User: The target is a DUF305 domain-containing protein from Rhizocola hellebori, possibly just one domain of it.

Target sequence: MMLVALLAGGCSAPAAAPPVSAGPSPSIMVAVTTDVAWTQLVLALDERILTVLDLTPTHSRDAGVIALSADIAAQHRSEIELLRGNLFAMGAKDDNPHAEHEMPGMVTATTFAELKQANGSSFDQLLSASLRAHLTQCVSLAQSELKAGTHAATRALAAAVQESRERDLSRLPG

Starting minibinder: ETEEEFEKELRVLNTYFTVVPVSDDEENRREALRQLRDLLRRLRRAGQREMAREAERMIRVLEAM

The two are predicted to dock like this:
Amino acid sequence: MMLVALLAGGCSAPAAAPPVSAGPSPSIMVAVTTDVAWTQLVLALDERILTVLDLTPTHSRDAGVIALSADIAAQHRSEIELLRGNLFAMGAKDDNPHAEHEMPGMVTATTFAELKQANGSSFDQLLSASLRAHLTQCVSLAQSELKAGTHAATRALAAAVQESRERDLSRLPG
Amino acid sequence: ETEEEFEKELRVLNTYFTVVPVSDDEENRREALRQLRDLLRRLRRAGQREMAREAERMIRVLEAM
Repeated sequence: MMLVALLAGGCSAPAAAPPVSAGPSPSIMVAVTTDVAWTQLVLALDERILTVLDLTPTHSRDAGVIALSADIAAQHRSEIELLRGNLFAMGAKDDNPHAEHEMPGMVTATTFAELKQANGSSFDQLLSASLRAHLTQCVSLAQSELKAGTHAATRALAAAVQESRERDLSRLPG
Repeated sequence: ETEEEFEKELRVLNTYFTVVPVSDDEENRREALRQLRDLLRRLRRAGQREMAREAERMIRVLEAM
């Protein structure tokens, strides 16, 4: 951002120049902590994978897959409430910049369309691949928070996330 | 593409960039670089010099990993 000062001079009531305007919107380069960044990224990942998990009752015919998906979805819903509470406690805005951000582990619009068209074992295979990518990314990102985060409740949540994701990975077929 | 739209994109990548060097994950490093390089090209084309310098800084950090 660059500041430009305009000055007007004279002995009679001179027209004052307007003050120097700031550059682009001031919010874009506000420093973000690791705690806030991690929380926002995981929120976006969790909200996206829930859309996939919610397809399972009508697209899978495997009772074990349906039960596992329901369990993981319930875990993620509880976690989202904690993530939002931590964002609020840290003074971060509710506007998550990653809501539509594509990153490793995010289910893309193309993959989601494939899941919606799939049924039975085809659905189960795509679901398992999507879950594995999501859970793996969550473990990777949790390590960032554990290494560099400073907010106690957020660090505790990251440890719980890592543990629960590793457990969920062990329950996936293949 | 407007200045406001560029600012939003840069903010998204700045937040993602905050966690990438710490995680030491090569897939995330590669993807962040890909997205930042694409944004940098578009920023330069649009004459957005300050935002381009910020994208360049982030790219240098990730390349040095």

What is the site like?

Expert: It combines target helices bearing Ala37, Leu41, Gln137 and Ser144 with loops around Ile28 and His101. The binder's helix 1 runs across it, with helices 2 and 3 adding contacts. All structures and binding outcomes here are computed predictions, not measurements.

User: With the starting design as the baseline, what do the binder swaps Lys8 to Arg, Thr15 to Ala and Asp25 to Asn do?

Expert: Predicted binding is reduced. In helix 1, Ala15 keeps threonine's contact with target His98 but loses Ala37, while position 8 has no steady partner either way. Loop residue 25 still hydrogen-bonds to target Ser140. No single swap can be blamed.

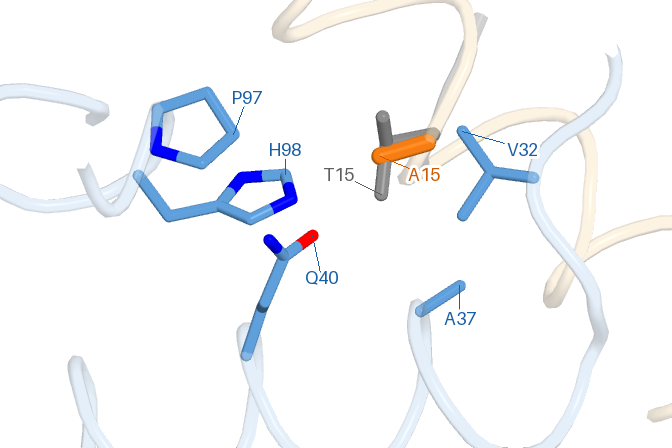
Thr15 to Ala near target Ala37 and His98, with the old side chain gray, the new one orange and target residues blue. Throughout, dashed lines are the polar contacts of just the one model drawn; some don't hold up in repeat predictions, and the text doesn't count them.

User: What about Thr18 to His, Ser23 to Thr and Glu27 to Leu?

Expert: The combination is predicted to be neutral, so the baseline stays. In helix 1, the larger His18 retains target Val32 but not Ala37, and Thr23 rests against target Ser144 without serine's hydrogen bond. Helix 2's Leu27 still meets target Pro104. Binder Arg11 loses its salt bridge to target Asp95, suggesting it is dispensable.

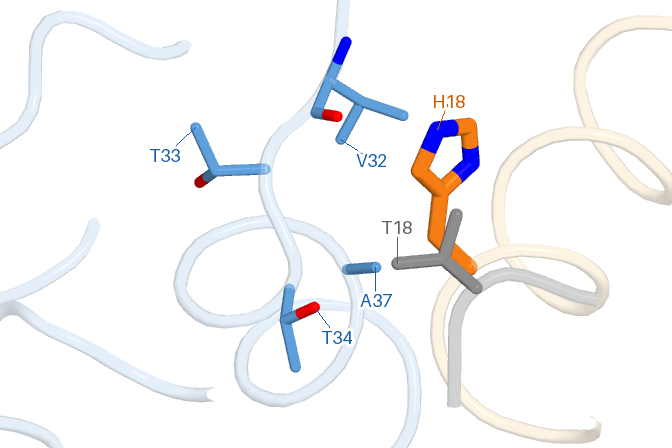
Thr18 to His beside target Val32 and Ala37.

User: And Glu7 to Asp, Leu13 to Ile and Ser23 to Arg, all in helix 1?

Expert: Predicted binding is far weaker, with no reliable placement of the binder. Glu7 and Leu13 only graze the target in the baseline, whereas Ser23 makes a backbone hydrogen bond with target Ser144. A long, charged arginine may fit poorly there.

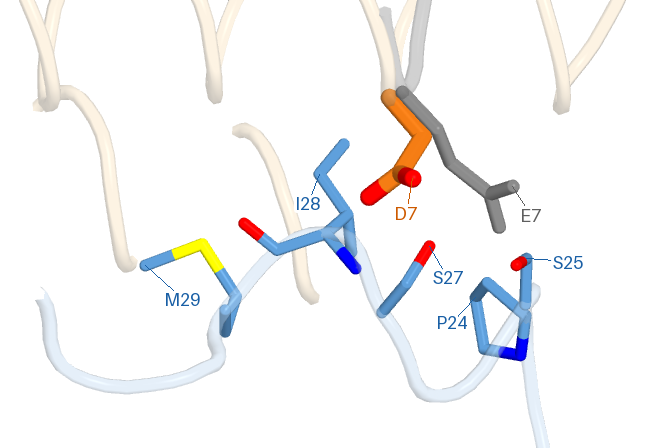
Glu7 to Asp near target Ile28 and Met29, with the variant laid onto the baseline's pose.

User: How do Lys8 to Met and Asn28 to Trp fare?

Expert: This variant is predicted to bind more weakly. Met8 reaches target Pro97. Helix 2's Trp28 keeps asparagine's hydrogen bond to target Gln137 and adds packing on Leu41, Met103, Pro104 and Leu141. However, binder Tyr16 loses target His101, and binder Val19 its backbone hydrogen bond to Ser144. The large ring may gain contacts at its neighbors' expense.

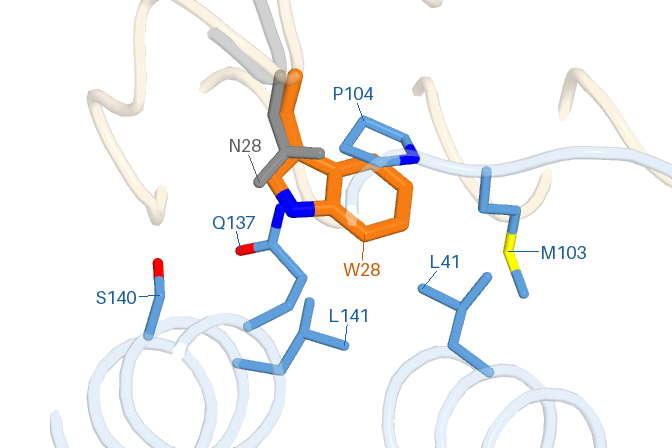
Asn28 to Trp among target Leu41, Met103, Pro104 and Gln137.

User: What happens with Glu27 to Arg, Glu50 to Ala and Glu54 to Gln?

Expert: They are predicted to impair binding severely. Arg27 still meets target Pro104. In helix 3, position 50 remains without a steady partner and Gln54 loses target Met29. Binder Arg11's salt bridge also goes. The large shift toward positive charge may matter, but the contacts leave the cause open.

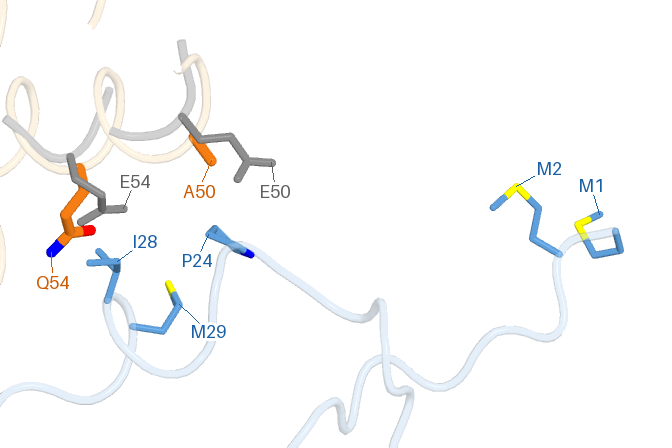
Glu54 to Gln and Glu50 to Ala near target Ile28 and Met29.

User: And Glu7 to Asp, Leu10 to His and Asn28 to Val?

Expert: Predicted binding is greatly reduced, and the model cannot settle on a complex. Histidine is a more polar replacement for helix 1's Leu10, which lies against hydrophobic target Ile28 and Met29. Valine's side chain cannot supply Asn28's hydrogen bond to target Gln137. Asp7, a poor helix former, could also contribute.

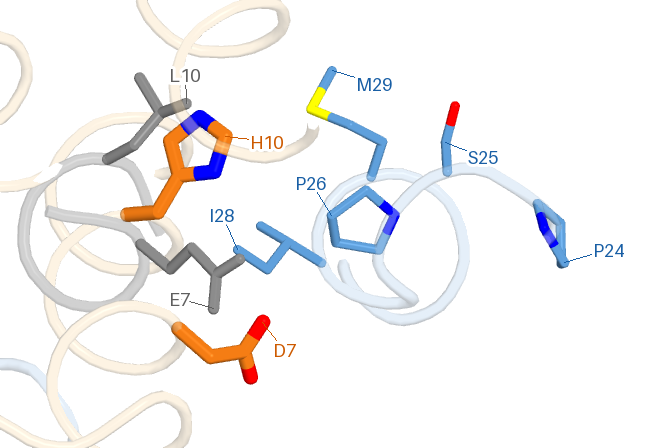
Glu7 to Asp and Leu10 to His near target Ile28 and Met29.

User: What about Val19 to Leu with Gln35 to His?

Expert: The pair is predicted to be strongly deleterious, leaving no trustworthy pose. Helix 1's Val19 sits against target Ala37 and Leu41, where leucine may be too large. Histidine may also fail to reproduce the hydrogen bonds from helix 2's Gln35 to target His101 and the Glu102 backbone.

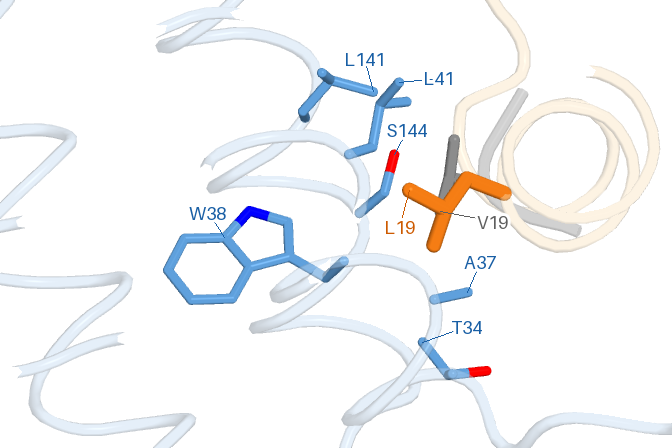
Val19 to Leu among target Ala37, Trp38, Leu41 and Ser144.

User: How about Glu3 to Gln, Leu10 to Ile and Ser23 to Gln?

Expert: Predicted binding is weaker. Position 3 stays unengaged, Ile10 loses target Ile28 and Met29, and Gln23 loses Ser144. Binder Asp25's hydrogen bond to target Ser140 disappears too. Isoleucine branches closer to the backbone than leucine, so equal hydrophobicity need not mean equal fit.

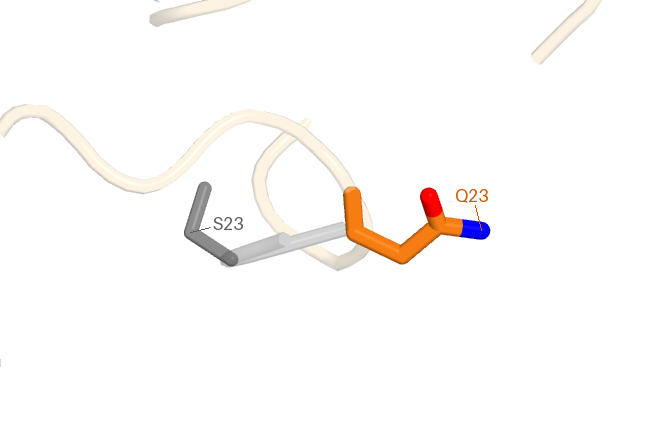
Ser23 to Gln, with the old binder laid onto the new pose and no target residue close enough to draw.

User: And Tyr16 to Phe with Glu31 to Leu?

Expert: This variant is predicted to bind much more weakly. Helix 1's Phe16 lacks the hydroxyl but retains target His101 and Met103, while helix 2's Leu31 keeps Pro104 and adds Met103. Binder Thr18 loses target Val32, yet such modest changes do not explain the drop.

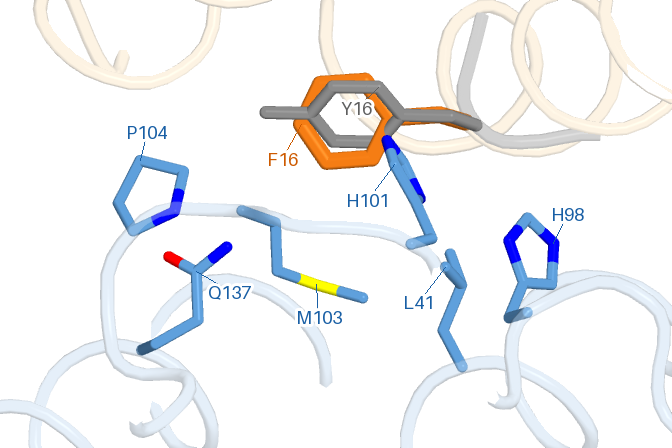
Tyr16 to Phe beside target His101, Met103 and Pro104.

User: What comes of Thr15 to Leu and Ser23 to Gly?

Expert: The swaps are predicted to be deleterious. Leu15 trades target Ala37 and His98 for Val32 and Pro97. Gly23 keeps the backbone hydrogen bond to target Ser144, but binder Val19 loses its own. Leucine's bulk may displace helix 1, or glycine may loosen its end.

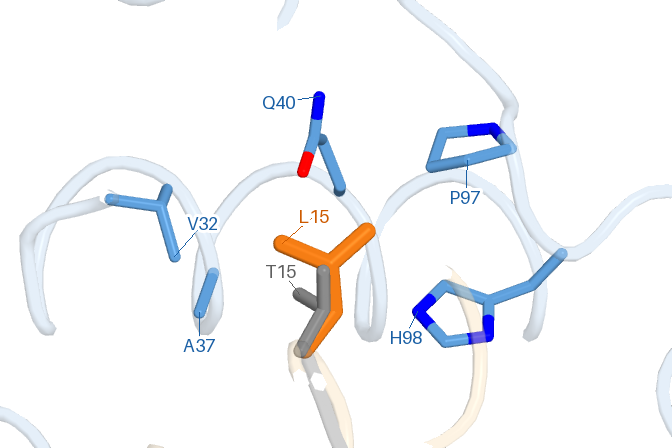
Thr15 to Leu near target Val32, Pro97 and His98, with the old binder laid onto the new pose.

User: What do Leu13 to Tyr, Tyr16 to Leu and Glu31 to Ser do?

Expert: Predicted binding is sharply reduced. Tyr13 loses a glancing contact with target His101, while Leu16 and Ser31 keep their predecessors' partners. Elsewhere, binder Val19 loses target Leu41, and binder Gln35 its hydrogen bond to His101. Tyr16 or Glu31 may help seat the binder, though they are only ever swapped together.

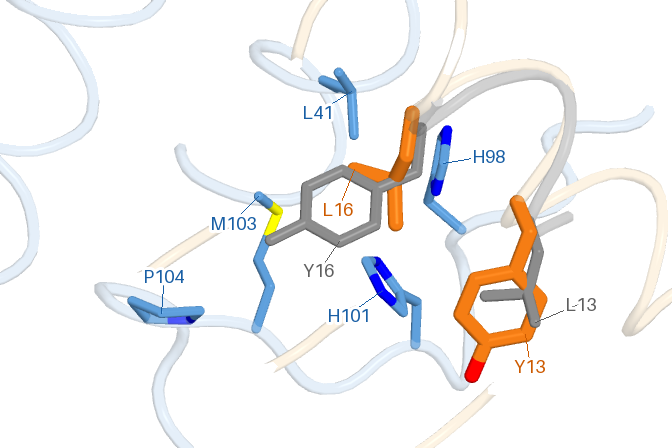
Tyr16 to Leu and Leu13 to Tyr near target His101 and Met103.

User: And Val19 to Met with Gln35 to Thr?

Expert: Predicted binding is far weaker, with no dependable pose. Methionine, like leucine, may overfill valine's space against target Ala37 and Leu41. Threonine may be too short to reach target His101 and Glu102. Both positions change together again, so their effects cannot be separated.

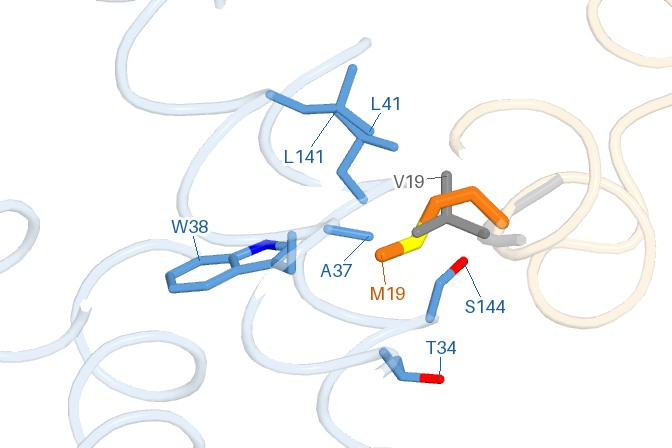
Val19 to Met among target Ala37, Trp38 and Leu41.

User: How do Thr15 to Asn and Asn28 to Tyr fare?

Expert: They are predicted to impair binding greatly. Asn15 keeps threonine's packing and adds hydrogen bonds to target Gln40 and His98. Tyr28 preserves the bond to target Gln137 and reaches Pro104, while binder Val22 loses target Ser144. Crowding is possible, but the contacts do not account for so large a decline.

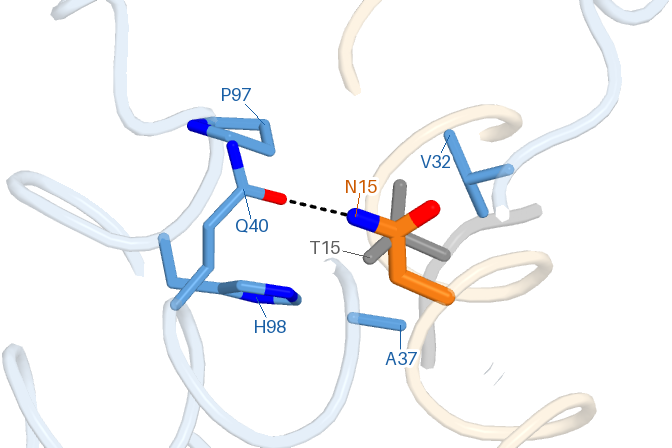
Thr15 to Asn beside target Ala37, Gln40 and His98.

User: What about Thr15 to Ser and Glu50 to Met?

Expert: Predicted binding is improved, and this variant becomes the baseline. The smaller Ser15 exchanges packing on target Ala37 and His98 for a hydrogen bond to His98. Where Glu50 has no steady partner, Met50 lays its flexible, nonpolar side chain against target Ile28. Either swap could be responsible, and the gain comes despite the loss of binder Arg11's salt bridge.

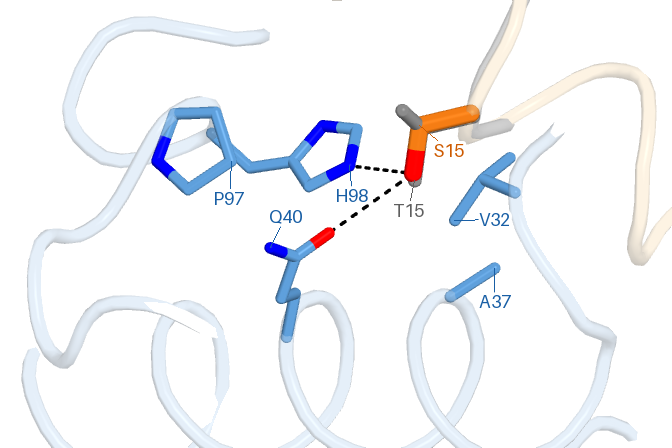
Thr15 to Ser near target Ala37 and His98.

User: From that baseline, what do Leu10 to Ala, Ser15 to Gln and Asp25 to Leu do?

Expert: Predicted binding is greatly reduced, and the binder sits differently. Ala10 loses target Met29, and Gln15 loses the hydrogen bond to His98. Leu25 cannot make aspartate's side-chain bond to target Ser140 and lands on Met90 instead. Removing several anchors at once probably lets the binder shift.

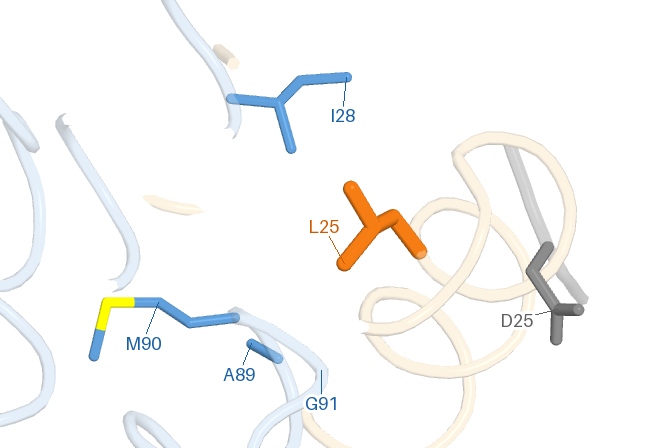
Asp25 to Leu near target Met90, with the old binder laid onto the new pose.

User: And Asn14 to Thr with Glu54 to Lys?

Expert: This variant is predicted to bind far more weakly. Helix 1's position 14 only brushes the target either way. In this baseline Glu54 touches and hydrogen-bonds to target Ser27, whereas Lys54 merely grazes Ile28. Binder Val22 also loses target Lys147. Together with the Gln54 variant, this suggests that glutamate suits the position, though neither isolates it.

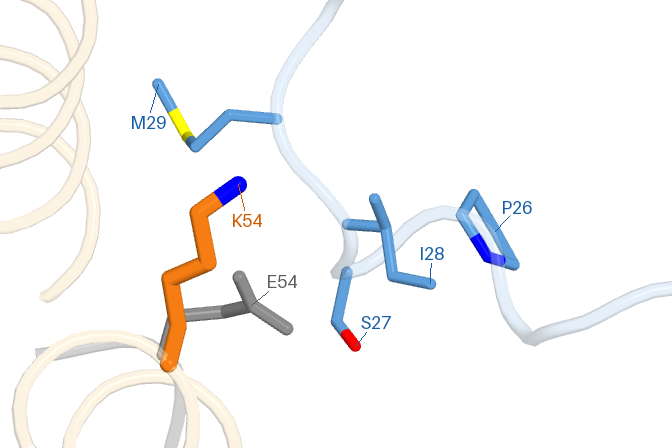
Glu54 to Lys near target Ser27 and Ile28.

User: What happens with Val12 to Phe and Met50 to Arg?

Expert: Predicted binding is weaker. In helix 1, Val12 touches target Pro97 and His101, while the larger Phe12 spans Leu41, His98, His101 and Met103. Binder Tyr16 and Gln35 both lose His101. Charged Arg50 hardly reaches target Ile28, so giving up methionine's packing may outweigh whatever the ring adds.

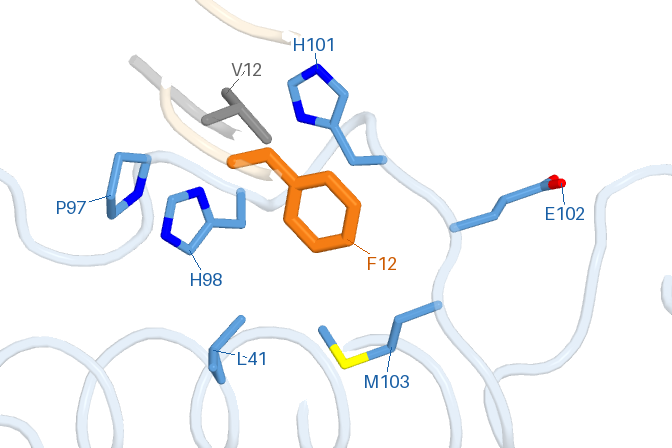
Val12 to Phe among target Leu41, His98, His101 and Met103.

User: And Val12 to Phe, Ser15 to Ala and Asp25 to Asn?

Expert: The variant is predicted to bind more tightly and becomes the baseline. Phe12 again fills the space between target Leu41, His98, His101 and Met103, which suits an aromatic ring. Ala15 replaces serine's hydrogen bond with packing on target Ala37 and His98, and Asn25 only skims Ser140. Binder Tyr16 and Gln35 again lose His101, but binder Glu9 gains it, and Met50 reaches target Pro26. All three swaps also appear in variants with weaker predicted binding, so their value seems to depend on the accompanying residues.

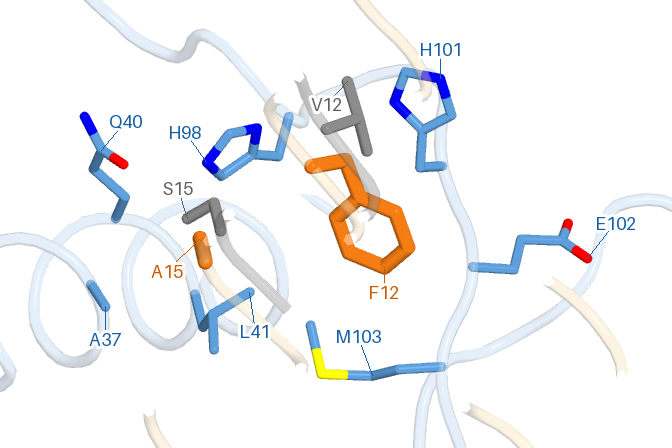
Val12 to Phe and Ser15 to Ala among target Ala37, Leu41, His98 and His101.

User: Which design is best overall, and what does this target want?

Expert: That last variant is best, carrying Phe12, Ala15, Asn25 and Met50. Its predicted binding is far stronger than the starting design's, and its interface is modelled with confidence.

Final sequence: ETEEEFEKELRFLNAYFTVVPVSDNEENRREALRQLRDLLRRLRRAGQRMMAREAERMIRVLEAM

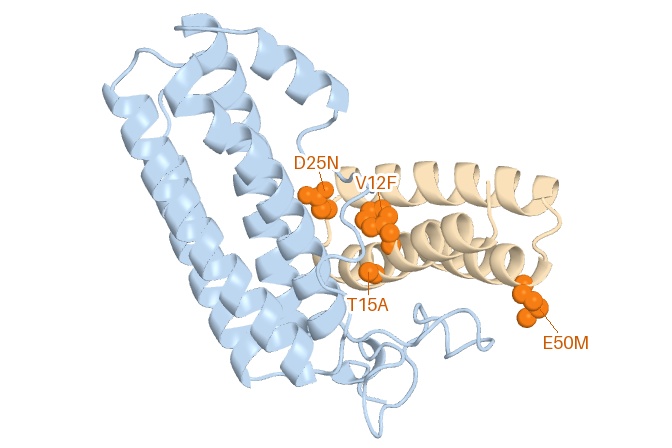
The final complex, with the target pale blue, the binder pale orange and side chains that differ from the start as orange spheres.

The predictions favor a snug helix 1, with an aromatic residue at 12 against target Leu41 and the His98 to Met103 loop, a small alanine or serine at 15, and compact Val19 against target Ala37 and Leu41. Binder Thr18 and Val22 extend that surface. In helix 2, they favor keeping polar Asn28 by target Gln137 and Gln35 by the Glu102 backbone, with Glu31 and helix 1's Tyr16 against Pro104. In helix 3, they favor nonpolar Met50 and Met51 along target Pro26 and Ile28, with glutamate at 54.

They disfavor variants with larger residues at binder positions 15, 19 or 28, long side chains at 23, replacements for Leu10, or positive charge at 50 or 54. Since every swap comes with others, these are tendencies, and extra contacts alone do not ensure stronger predicted binding.